# Minibinder variants against Cas2

The target is the CRISPR-associated endoribonuclease Cas2 from Micrococcales.

Target sequence: MADPVWLLLMFDLPVVTKSQRREATQYRKMLLDFGFDQVQLSVYCKYVINASGLRSIVRPIKHQIPLEGQVRVLQLTDTQWASQYRFWGPASQDPEKRPEALELFDTWDLPGSA

Starting binder: SSFVDGIDLSGLTFSELMQLLYEVNKEEDKNYKFIKDHEDKETDAVKAKKKANKPLRKFKQRTMDAFIAYAKQQENQ

A model of the two together, with the target as the first chain:
């Protein structure tokens, strides 16, 4: 019996211009129409009972990527998802587990950050 | 941005990568809202926020790539 899979979709879409923001909004709506649920900003998930149908789900999602957008889709088993999901909740934001890279955002200083 | 480019993401766990992605998305959202709320003025501040998006997007893409690499390692184990 084939195990179900979780799709974890992460995207990076340009949103500087009004047109870009409109296209990003349309892409988000398309994901919701396909049965994805938002996990966080730019991160969506979908539970797929039969992994043999993944191509029919992924193909239209790939086709509609806005210009200069990038999308990554992970397939996770129920075991991988359950383990990682517990760490995403309150425990995933535990200050004692902050990776060194996150300290950058305490003093994030990009050109024009002011 | 060179400081960000030097950070090694290959040693992070899935949870650490997800938390990192969460923080990058929050920073992008702040910039997006500032640009959206002030875009009609095209001030120096708006221009600066537009310029700051590029290195954030690059870092986000590196984080997303690190997720893919991590997931592939778990599949082989």

All structures and binding effects here are computed estimates, and none has been tested in the lab.

## Step 1: K60F

K60F is predicted to bind far more weakly than the start. On binder helix 2, K60 lies against target D12 and hydrogen-bonds to S42 and the F11 backbone. Phenylalanine cannot donate those bonds, which may be why the variant finds no reliable binding position.

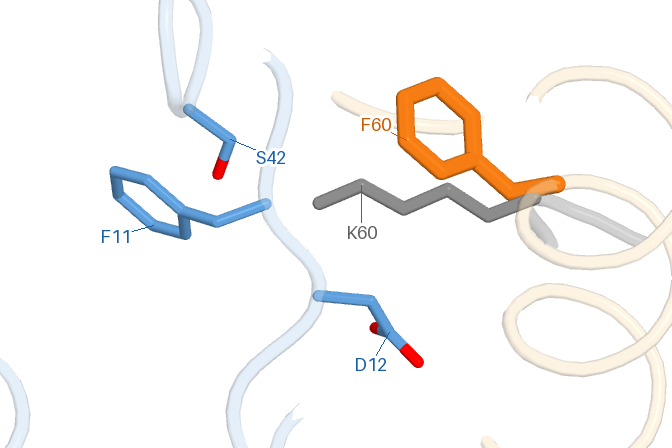
K60F overlaid on the earlier pose, with the old side chain gray, the new one orange and target F11, D12 and S42 blue. Here and below, any dashes link polar atoms that lie close in one sampled model; the description keeps to bonds found in a majority of the models.

## Step 2: Y22L/N25T

With Y22L/N25T, computed binding drops sharply, so the start remains the best design so far. On helix 1, Y22 rests against target Q40, and N25 hydrogen-bonds to the target's L41 backbone. The variant cannot be placed confidently, and this pairing does not separate the two effects.

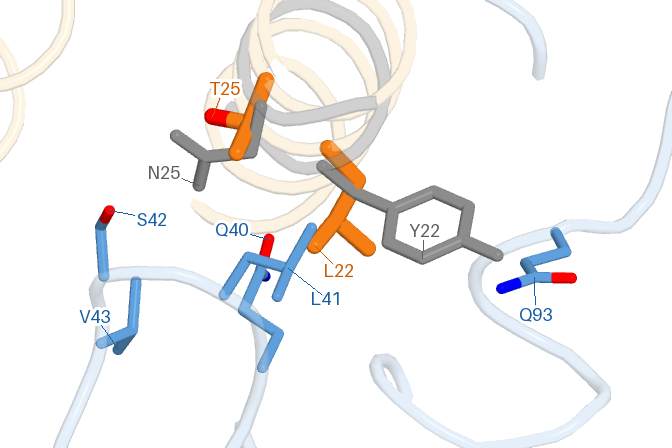
Y22L/N25T overlaid on the earlier pose, near target Q40, L41 and S42.

## Step 3: Q61L

Q61L far outperforms the start in silico and is carried forward. On helix 2, glutamine hydrogen-bonds to target D12 and Q70, whereas leucine only leans on Q70. Elsewhere, binder F14 gains target L8, and binder Y22 loses a backbone hydrogen bond. A nonpolar side chain may cost less to bury here, though the contacts alone do not explain the gain.

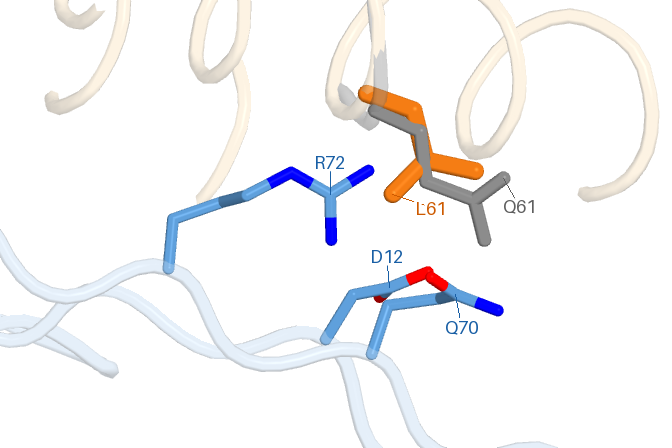
Q61L beside target D12, Q70 and R72.

## Step 4: N25T

Adding N25T raises computed binding, making N25T/Q61L the best design so far. Threonine stays against target L41 without the backbone hydrogen bond, while binder Y22 gains L41 and binder K60 gains a bond to target S42. The compact side chain may let its neighbors settle. This also suggests that Y22L causes the loss in step 2, although the backgrounds differ.

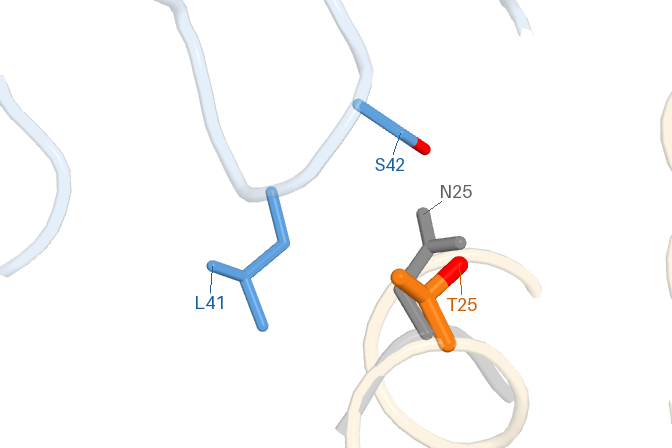
N25T near target L41 and S42, with the old binder overlaid on the new pose.

## Step 5: Q19L/F67G

Q19L/F67G is less likely to bind, by the model, than the best design so far. Binder position 19 has no stable contact before or after. On helix 2, F67 covers target M10 and L74, while glycine only grazes target A82 in a different pose. Losing that hydrophobic cover is the likelier cause, but neither edit is tested alone.

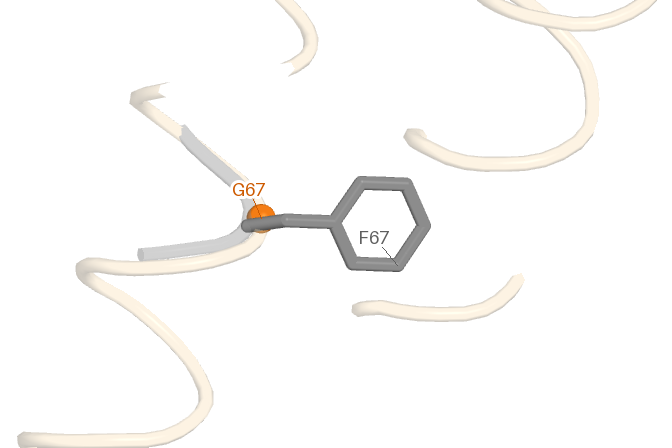
F67G, with no target residue near enough to draw.

## Step 6: F67W

F67W sends computed binding far down. Phenylalanine's fit against target M10 and L74 gives way to an uncertain placement of the binder. Tryptophan is also aromatic, so its extra bulk is a plausible cause.

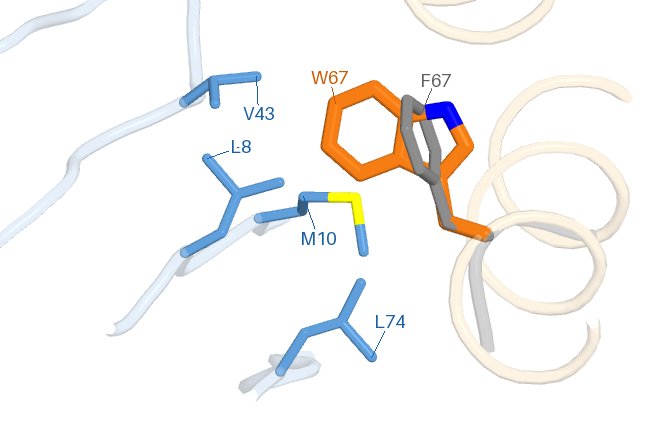
F67W overlaid on the earlier pose, among target L8, M10, V43 and L74.

## Step 7: S2N

S2N leaves predicted binding about the same and is not kept. Neither residue at this binder loop position holds a lasting contact with the target. Binder M18 picks up target W88, to no evident benefit.

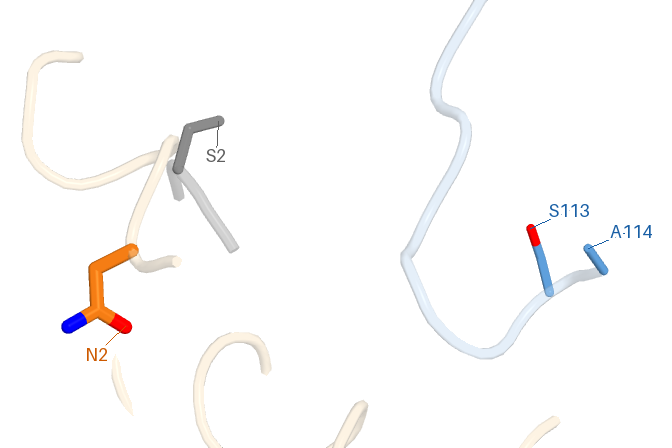
S2N near target S113 and A114.

## Step 8: E16M

E16M roughly ties the best design so far in silico and is set aside. On helix 1, glutamate has no consistent partner, while methionine reaches target P99. An added nonpolar contact does not necessarily improve the prediction.

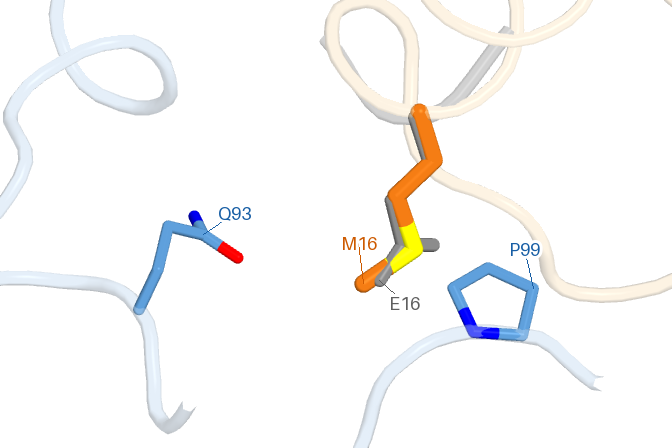
E16M in the new pose, near target Q93 and P99.

## Step 9: L21N/R57Y

L21N/R57Y is predicted to bind much more weakly. Binder L21 sits against the hydrophobic target residues M10 and V43. Binder R57 forms a salt bridge with target D12 and a hydrogen bond to the E68 backbone. The variant has no dependable pose, which could reflect the new polarity at 21, the lost charge at 57, or both.

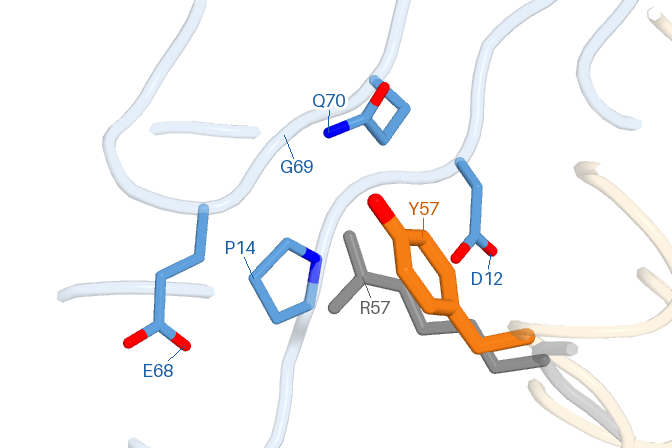
R57Y overlaid on the earlier pose, near target D12, P14 and E68.

## Step 10: Y22M

Y22M underperforms the best design so far by a wide margin in silico. Tyrosine lies on target Q40 and L41, while methionine touches target V39, Q40, V43, F87 and W88 as the binder shifts. Binder M18 also loses its backbone hydrogen bond to Q40. The ring may hold helix 1 in place, which would fit step 2 as well.

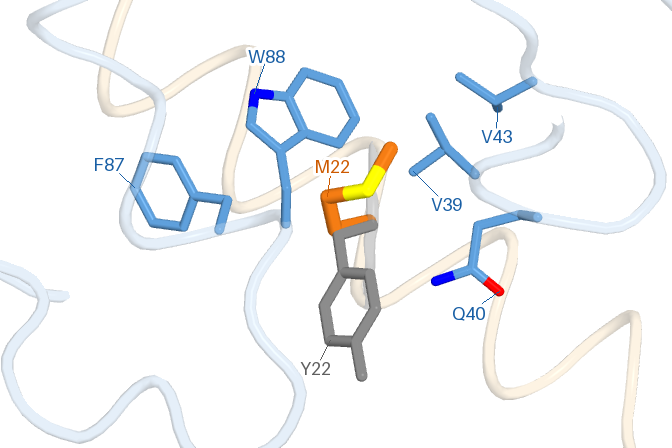
Y22M in the new pose, among target V39, Q40, V43, F87 and W88.

## Step 11: A71D

Computed binding falls steeply with A71D. The helix 2 alanine touches target L74, but aspartate meets target A82 in a shifted pose, and binder R57 loses its bonds to target D12 and E68. A charge is probably unwelcome beside the hydrophobic L74.

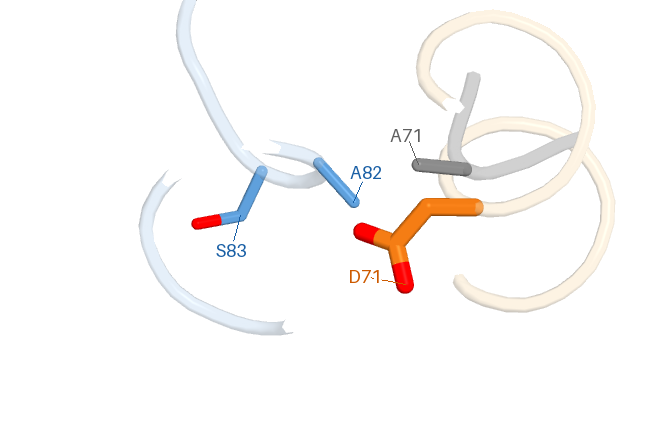
A71D in the new pose, near target A82 and S83.

## Step 12: E39D

E39D is about as likely to bind, by the model, and is not adopted. From a binder loop, E39 touches target K18 and forms a salt bridge with R21. The shorter aspartate maintains neither contact, suggesting that they contribute little.

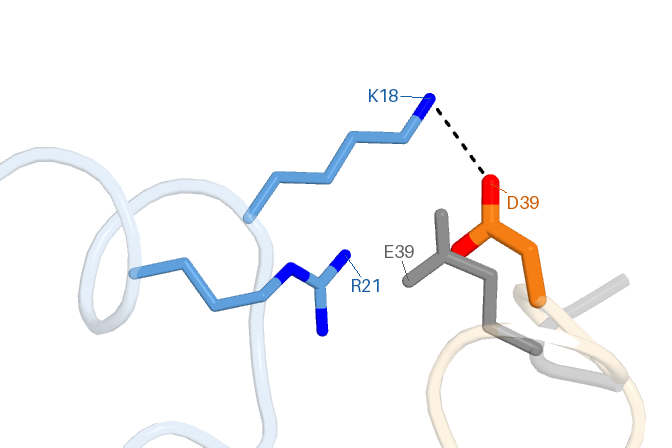
E39D in the new pose, with target K18 and R21.

## Step 13: E39L/D65S

The model rates E39L/D65S far less likely to bind. The edits remove the charges that pair binder E39 with target R21 and binder D65 with target R72, and no convincing pose remains. Since step 12 loses the first bridge harmlessly, D65S on helix 2 is the stronger suspect, though leucine at 39 may contribute.

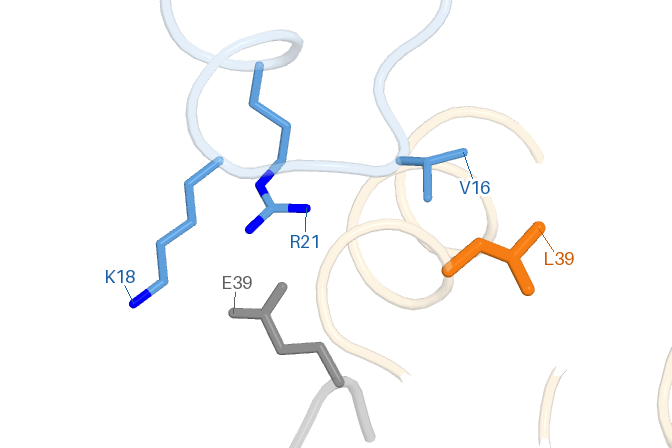
E39L overlaid on the earlier pose, near target V16, K18 and R21.

## Step 14: K60Y/L61I

K60Y/L61I greatly lowers computed binding. Binder K60 has a salt bridge to target D12 alongside its hydrogen bonds, and binder L61 touches target Q70. The variant's placement is unreliable. As in step 1, an aromatic ring replaces the lysine, which probably explains the loss, although L61I is not tested alone.

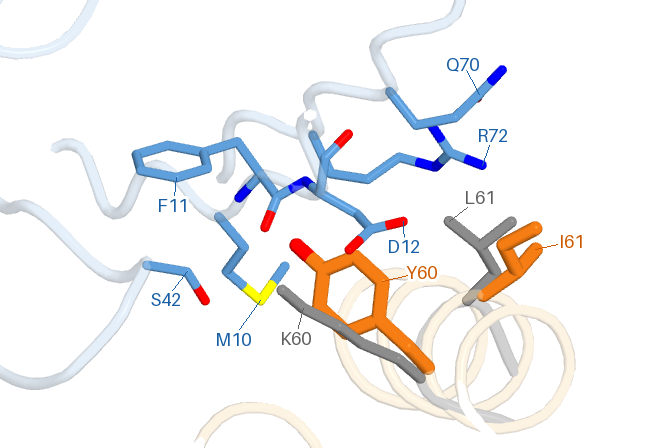
K60Y/L61I overlaid on the earlier pose, near target F11, D12, S42 and Q70.

## Step 15: L61V

Predicted binding holds about level with L61V, so leucine stays. Valine keeps the contact with target Q70, and binder R57 gains a hydrogen bond to the target's D12 backbone. This tolerance of another branched aliphatic residue points further toward K60Y as the problem in step 14.

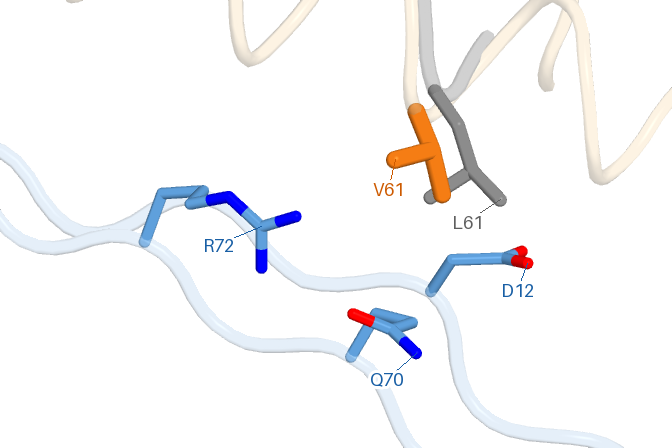
L61V beside target D12, Q70 and R72.

## Step 16: E39S/F67Y

E39S/F67Y markedly underperforms in silico. Serine lets go of target K18 and R21, as aspartate does without penalty in step 12. In a different pose, tyrosine leaves target M10 and L74 for W81 and A82 and hydrogen-bonds to the D78 backbone. Its hydroxyl may suit the original hydrophobic patch poorly, but the two edits are not separated.

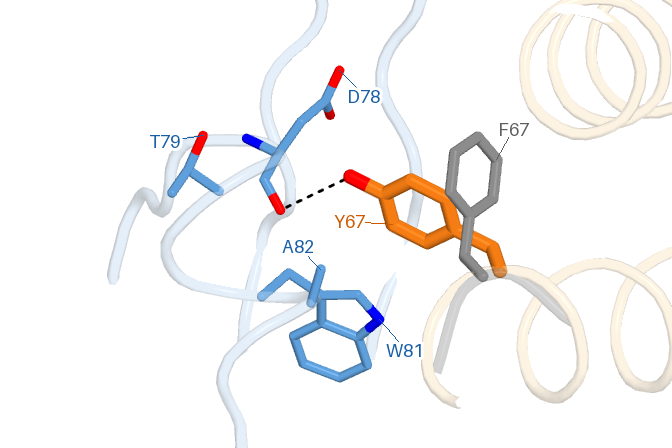
F67Y in the new pose, near target D78, W81 and A82.

## Step 17: E28Q/A71V

E28Q/A71V is predicted to bind more tightly than the best design so far, and both edits are kept. On helix 1, E28 puts a negative charge near target D12, while glutamine hydrogen-bonds to it. On helix 2, valine keeps target L74 and also reaches L76. Relieved repulsion and fuller hydrophobic packing could each contribute.

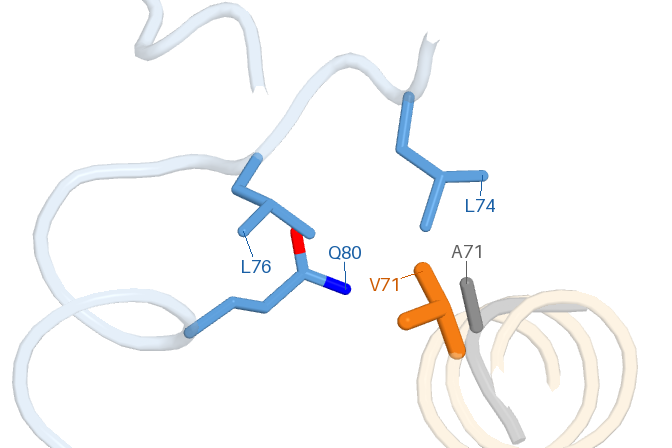
A71V in the new pose, near target L74, L76 and Q80.

## The best design and what the target favors

The best design overall is N25T/E28Q/Q61L/A71V, which far outperforms the start in silico and has a confidently modeled interface.

Final binder: SSFVDGIDLSGLTFSELMQLLYEVTKEQDKNYKFIKDHEDKETDAVKAKKKANKPLRKFKLRTMDAFIAYVKQQENQ

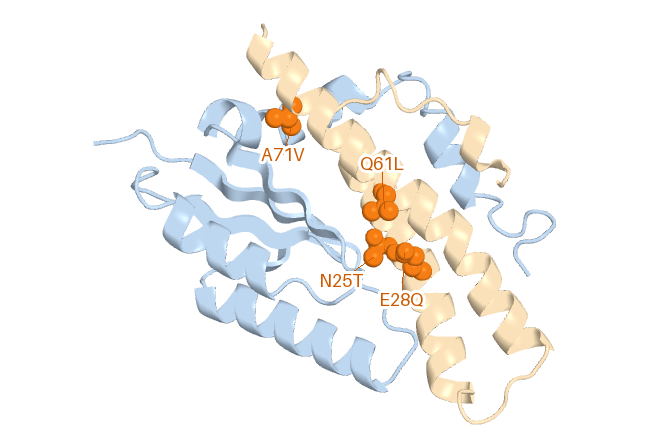
The final complex, with the target pale blue, the binder pale orange and side chains that differ from the start as orange spheres.

Around target D12, the predictions favor lysine at binder position 60 and, on evidence from paired edits, arginine at 57 and neutral glutamine at 28. Binder D65 appears worth keeping opposite target R72. Position 61 does best with leucine or valine against target Q70, while binder Y22 and T25 suit the target's Q40 to S42 stretch.

On the hydrophobic strand surface of target M10, V43, L74 and L76, the predictions favor binder L21, F67 and a small nonpolar residue at 71. Variants fare worse with an aromatic at 60, a charge at 71, asparagine at 21, or any tested replacement of Y22 or F67, though some of these occur only in pairs. The single edits at binder positions 2, 16 and 39 make little predicted difference.